The target is a CxxH/CxxC protein from Halomonas: MRPITLDLDPQGRRILSCACGTIEIARANDWQEFTIEALDHDLARVTCDRCDRQARLGLDVEPSPSPQPTW

The starting design is a 78-residue minibinder: GPFFLHSSPRARKIFDYAVDYLRDEGIKDPEKAAEEAIVNSPEARRIFFETVAASGEEASRLLIELGPLVLKIARALN

Predicted starting complex, target first:
């Protein structure tokens, strides 16, 4: 069981959920309860600010309904 | 506000997700529509409270189910 998971909803919102129960939903990487450290362009270390659990997660690694901003 | 939100900040967070889901779909008065959907549908009420109680991947899965369900009900009530 992964300590932190990233999921996408049908509208492309990102959902981070920690095993401790912390959950946050965001459209972009403006998280309030999780700290994101970029390790590569498609990989981040995510830390739950409530319990300090960490996981390595892909932020937006695949063509999907969770688009990165393109300007 | 909705009586089911008095129970926890987590319930507020889950409800706010549903409101935002409806707002993105163009629902007028999305907060009221979300409240009415949850109050008037035993299925939406069940999924909502299960989401509040769950954690980790299960909470995410339930949340992903909740948005489309509340939208369907909101459209049906409107």
């Amino acid at each position: 069981m992964r300590p932190i998971t990233l999921d996408l909803d049908p509208q492309g919102r990102r959902i981070l959920s920690c095993a401790c129960g912390t959950i946050e939903i965001a459209r972009a990487n403006d998280w309030q309860e999780f700290t994101i450290e970029a390790l590569d362009h498609d990989l981040a270390r995510v830390t739950c600010d409530r319990c300090d659990r960490q996981a390595r997660l892909g932020l937006d690694v695949e063509p999907s309904p969770s688009p990165q901003p393109t300007w | 506000g909705p009586f089911f939100l008095h129970s926890s900040p987590r319930a507020r967070k889950i409800f706010d997700y549903a409101v935002d889901y409806l707002r993105d779909e163009g629902i007028k008065d999305p907060e009221k529509a979300a409240e009415e959907a949850i109050v008037n549908s035993p299925e939406a009420r069940r999924i909502f409270f299960e989401t509040v109680a769950a954690s980790g991947e299960e909470a995410s899965r339930l949340l992903i189910e909740l948005g489309p369900l509340v939208l369907k009900i909101a459209r049906a009530l409107n």

The site is a set of target strands and their connecting loops, with I15, I23 and I25 forming a hydrophobic patch among polar residues. The binder lays two helices across it. Helix 2 contributes R10, K13, Y17, D20, Y21, D24 and E25, while helix 5 contributes E57, S60, L63 and I64. Every structure and every verdict on binding here comes from computation, not experiment. Each mutant is made from, and compared with, the best design so far, called the incumbent.

What does E57Y/A59M do at the start of helix 5? It is predicted to diminish binding. In the incumbent, E57 rests against target T5 and A59 just grazes target I23. With both side chains enlarged, the binder can no longer be placed with confidence. Crowding is a plausible cause, though neither mutation can be singled out.

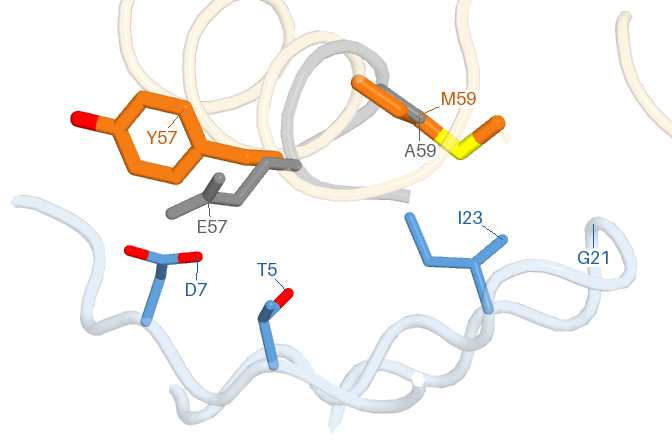
E57Y/A59M near target T5, D7, G21 and I23, with old side chains in gray, new ones in orange and target residues in blue. Here and below, any dashes link polar atoms that lie close in one sampled model; only those that persist from model to model count as bonds in the text.

How does I64N, further along helix 5, fare? It ranks far lower. The isoleucine nestles against target D7, L8, D9 and I15, whereas the mutant has no reliable bound arrangement. Asparagine is similar in size but polar, which suggests that this spot needs a greasy surface to meet target I15.

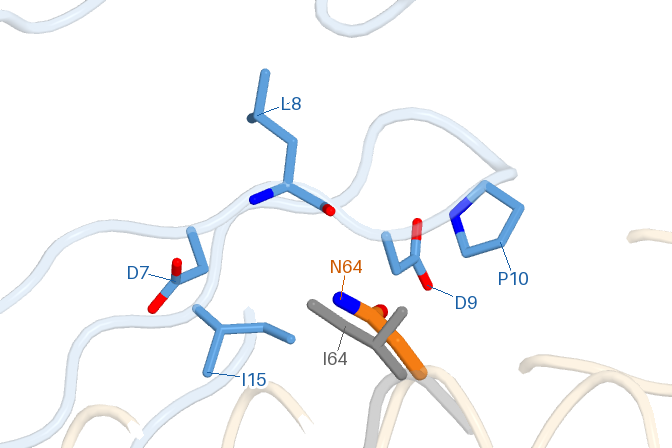
I64N laid onto the incumbent's pose, beside target D7, L8, D9, P10 and I15.

What about E25F, on helix 2? This mutation is predicted to be strongly deleterious. E25 hydrogen bonds to Q11 in a target loop, something a phenylalanine ring cannot do, and the mutant's placement becomes uncertain. This edge of the site appears to suit a polar partner.

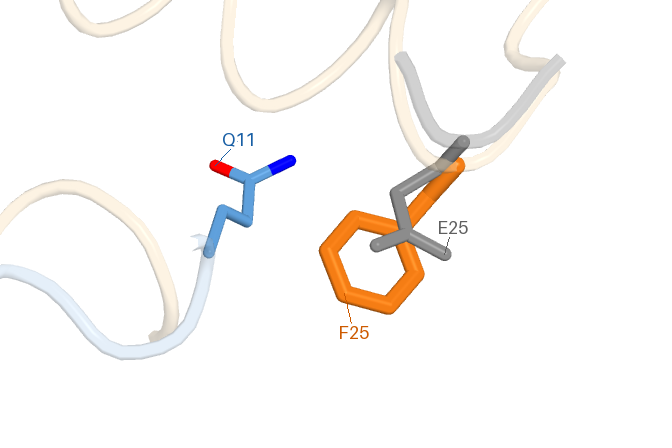
E25F beside target Q11.

Does S7A in helix 1 change anything? It is predicted to be neutral, so the incumbent stays. Neither serine nor alanine makes lasting contact with the target, so removing the hydroxyl leaves the interface with little to gain or lose.

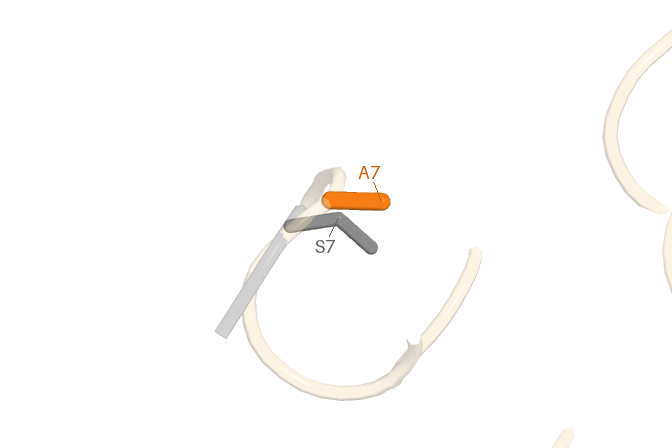
S7A, with no target residue close enough to be drawn.

What happens when S60K puts a lysine on helix 5? The mutant is predicted to bind much more weakly. S60 sits against target D7 and hydrogen bonds to both it and target S17. Lysine could in principle pair with the aspartate, but no convincing complex emerges, perhaps because the helix lies too close to the strands for so long a side chain.

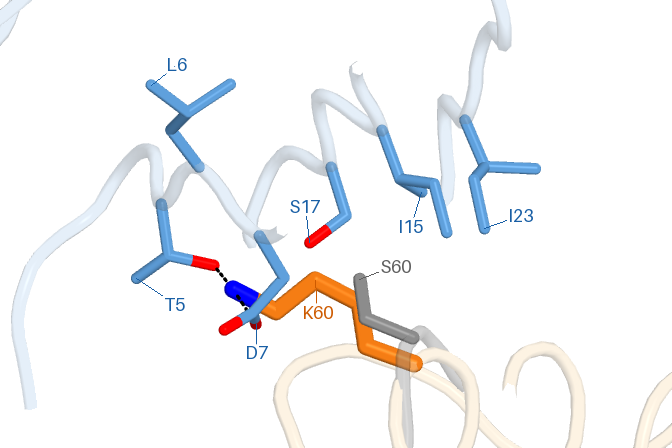
S60K among target T5, L6, D7, I15, S17 and I23.

And the opposite charge, S60E? It also ranks far lower. The serine's hydrogen bonds to target D7 and S17 give way to an unresolved interface. Repulsion from that aspartate may contribute, but since both charges fare badly, size is the simpler shared explanation.

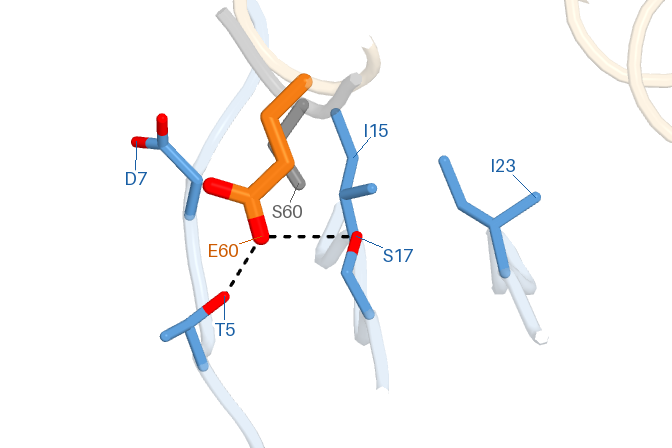
S60E among target T5, D7, I15, S17 and I23.

How does an aromatic ring do in I64F? It is predicted to diminish binding sharply. The isoleucine's fit against target I15 and D7 through D9 is replaced by no dependable docking. Phenylalanine is hydrophobic too, so shape and size probably matter here as well as greasiness.

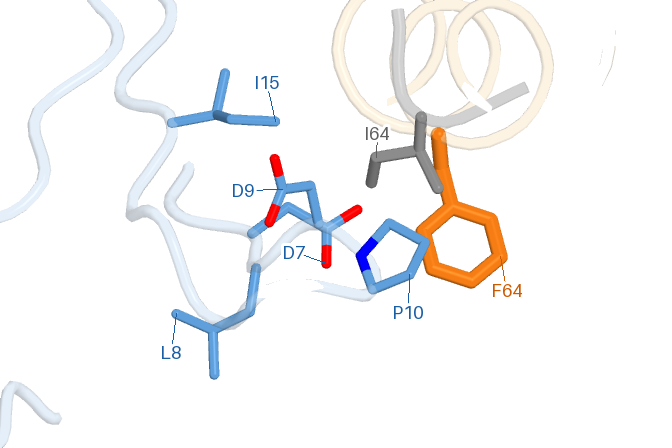
I64F beside target D7, L8, D9, P10 and I15.

What does I64D do at the same position? The prediction is strongly deleterious, and the binder's position is again unclear. Aspartate removes the nonpolar surface facing target I15 and would bring a negative charge near target D7 and D9, likely adding repulsion to the loss of packing.

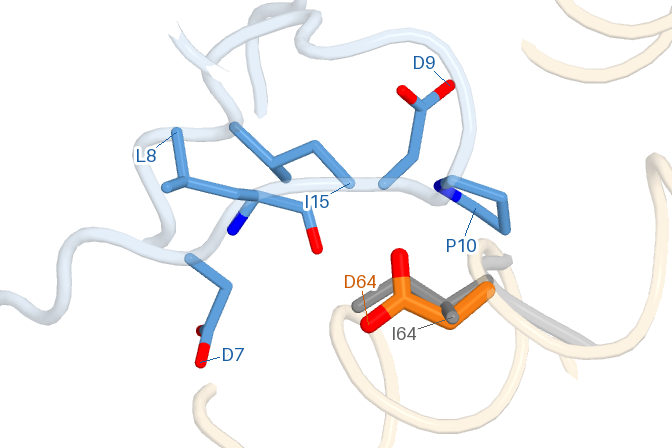
I64D laid onto the incumbent's pose, beside target D7, L8, D9, P10 and I15.

Where does A59P land? Far lower than the incumbent, without a trustworthy model of the complex. A59 only brushes target I23, so there is little direct contact to lose. Proline restricts the backbone and lacks an amide hydrogen, and it may distort the start of helix 5 right next to binder S60.

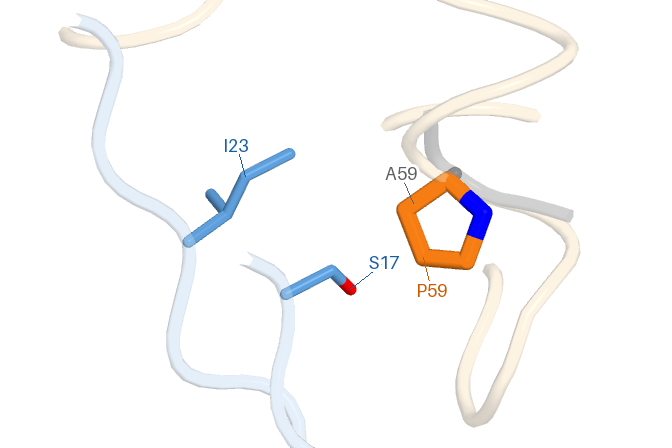
A59P near target S17 and I23.

What comes of Y17L in the middle of helix 2? Much weaker binding is predicted. The tyrosine hydrogen bonds to target D9 and lies against target D9, R13 and I25, serving polar and nonpolar neighbors at once. The mutant finds no settled position, plausibly because leucine has neither the hydroxyl nor the reach of the ring.

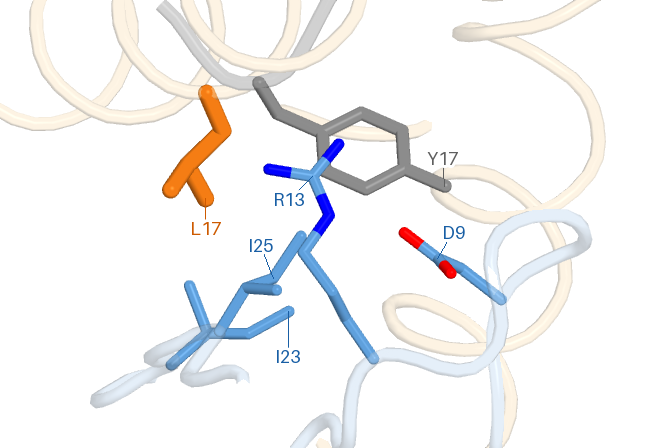
Y17L among target D9, R13, I23 and I25.

How about adding a side chain to helix 5 with G67I? This mutant ranks lower. G67 has no persistent contact with the target, yet isoleucine leaves the docking in doubt. The contacts do not explain this result.

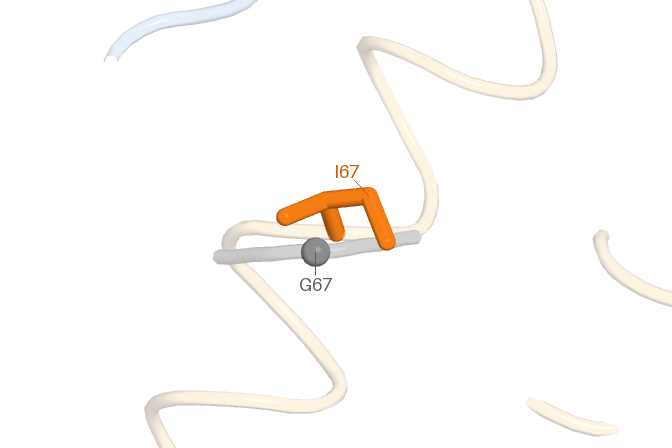
G67I, with no target residue near enough to be shown.

What does S55A do in the loop before helix 5? It is predicted to boost binding and becomes the incumbent. Serine lightly touches target A19 and G21, and alanine adds a glancing contact with target C18. Next door, binder G56 gains a backbone-to-backbone hydrogen bond with that cysteine. Removing the hydroxyl may let the loop settle closer to the target strand.

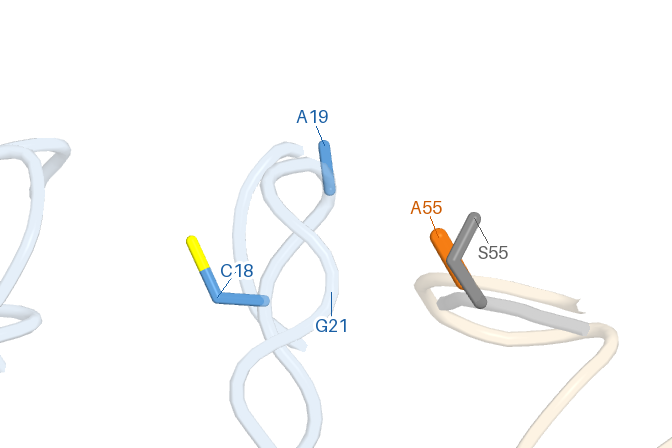
S55A beside target C18, A19 and G21.

With A55 in place, how does G56V/S60F compare? It ranks far lower. The incumbent has hydrogen bonds from G56 to target C18 and from S60 to target D7 and S17, while the mutant cannot be reliably docked. Valine may resist a loop shape that glycine allows, and phenylalanine fits the pattern of trouble with large residues at position 60. Their effects cannot be separated.

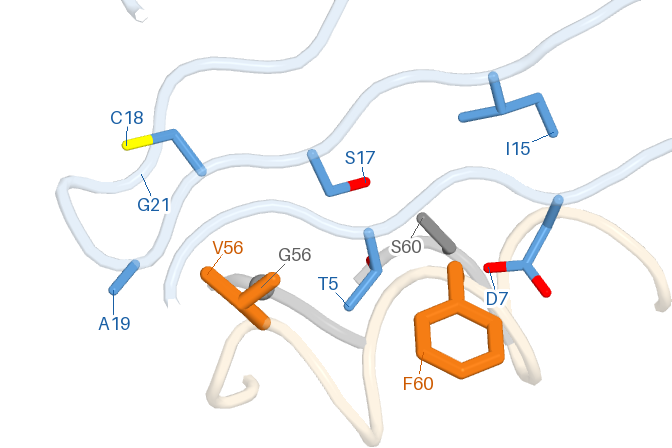
G56V/S60F near target T5, D7, I15, S17, C18, A19 and G21.

What is the effect of K13R/E57T, one mutation on each contacting helix? The pair is predicted to be strongly deleterious. The new arginine keeps the lysine's interactions, lying against target I23, hydrogen bonding to its backbone and forming a salt bridge with target E33. T57 only skims target T5, where glutamate made firmer contact, and binder I64 loses touch with target L8. These modest shifts do not readily explain so large a drop.

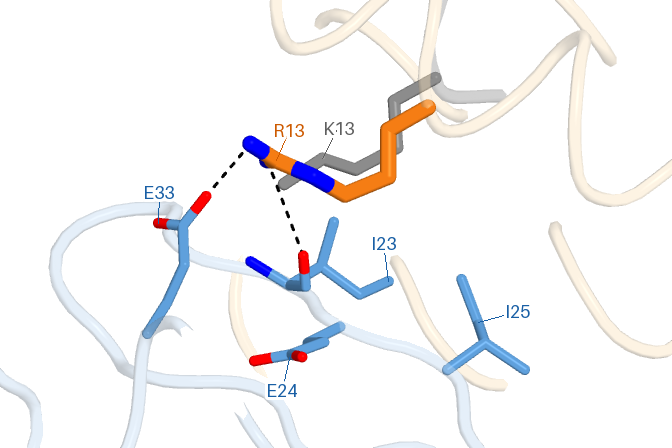
The binder's K13R beside target I23, E24, I25 and E33.

What about exchanging one positive residue for another on helix 2, with R10K? The mutant is predicted to bind much more tightly and takes over as incumbent, retaining S55A. Lysine keeps the arginine's hydrogen bond to the backbone of target G21 and adds contact with target I23. Its slimmer, flexible chain may lie along the isoleucine more easily than one ending in a broad guanidinium group.

Elsewhere, binder D24 settles against target Q11 and binder A55 against target A19, while binder E57 and I64 lose their packing with target T5 and L8, respectively. Similar losses appeared in the previous mutant, so they alone are unlikely to decide the ranking.

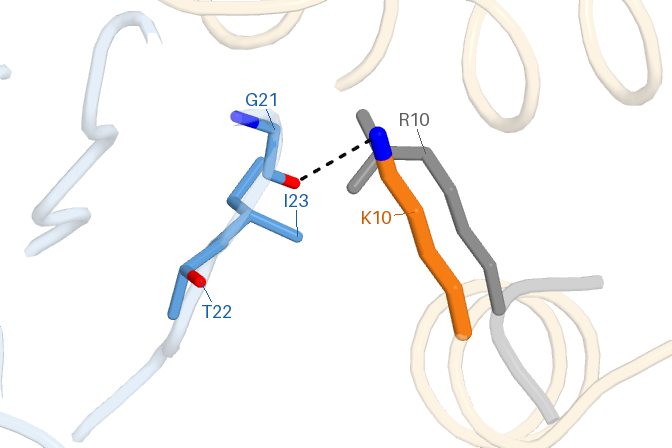
R10K beside target G21, T22 and I23.

How does S60A/K72E, both on helix 5, turn out? It is predicted to be beneficial, and both mutations join the incumbent. A60 still rests against target D7 but gives up the serine's hydrogen bonds, and target S17 now bonds to the backbone of binder G56 instead. Binder Y21 gains contact with target P10, and binder E57 returns to target T5. Position 72 has no stable target contact as either residue. Neither mutation can take sole credit, but the result suggests that smallness matters more than the hydroxyl at position 60.

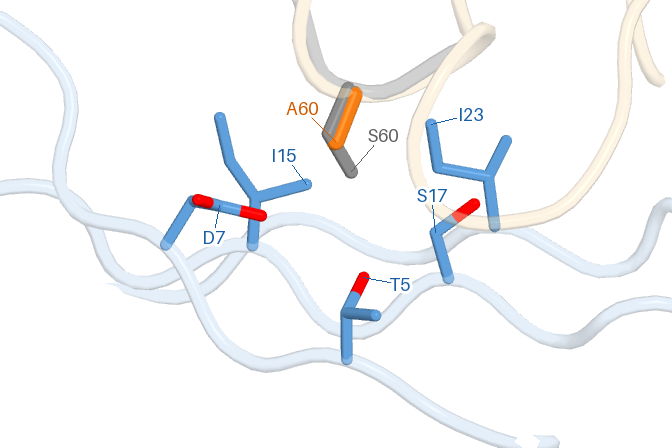
S60A among target T5, D7, I15, S17 and I23.

What happens when Y17L/Y21H replaces both tyrosines of helix 2? Binding is predicted to diminish greatly, and the incumbent stands. Y17 spans target D9, R13 and I25, while Y21 leans on target P10 and Q11 and shares a backbone hydrogen bond with the latter. The mutant yields no credible bound structure. Y17L alone was very costly in the starting design and could account for this, so the effect of Y21H remains unknown.

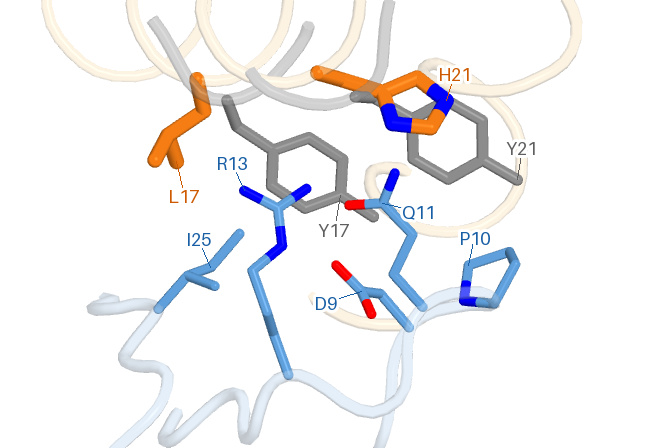
Y17L/Y21H near target D9, P10, Q11, R13 and I25.

The best design overall carries R10K/S55A/S60A/K72E, ranks far higher than the start and has a confidently predicted interface: GPFFLHSSPKARKIFDYAVDYLRDEGIKDPEKAAEEAIVNSPEARRIFFETVAAAGEEAARLLIELGPLVLEIARALN

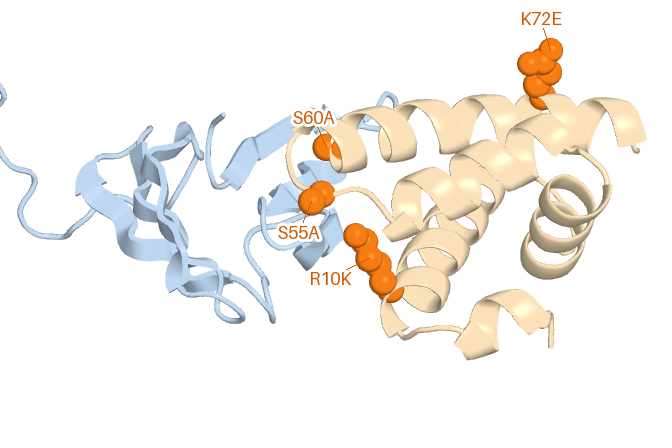
The final complex, with the target in pale blue, the binder in pale orange and the side chains of R10K/S55A/S60A/K72E as orange spheres.

Against this target, the predictions favor a helix 2 that combines polar bonds with close packing. Lysine is preferred to arginine at position 10, where it meets target G21 and I23, and K13 links target I23 and E33. Tyrosine suits position 17, reaching both target D9 and I25, and E25 supplies a polar partner for target Q11. Y21 covers target P10 and Q11, D20 shares a backbone hydrogen bond with target R13, and D24 forms salt bridges with target R13 and R27, though no mutant isolates these roles.

On helix 5 and the loop before it, the predictions favor small residues followed by aliphatic ones. A55, G56 and A60 appear to let the binder's backbone approach target S17 through A19. L63 covers target I15 and I25, and I64 fits against target D9 and I15. The changes to avoid are long or bulky side chains at 60, polar or aromatic replacements at 64, proline at 59, leucine at 17, phenylalanine at 25 and isoleucine at 67.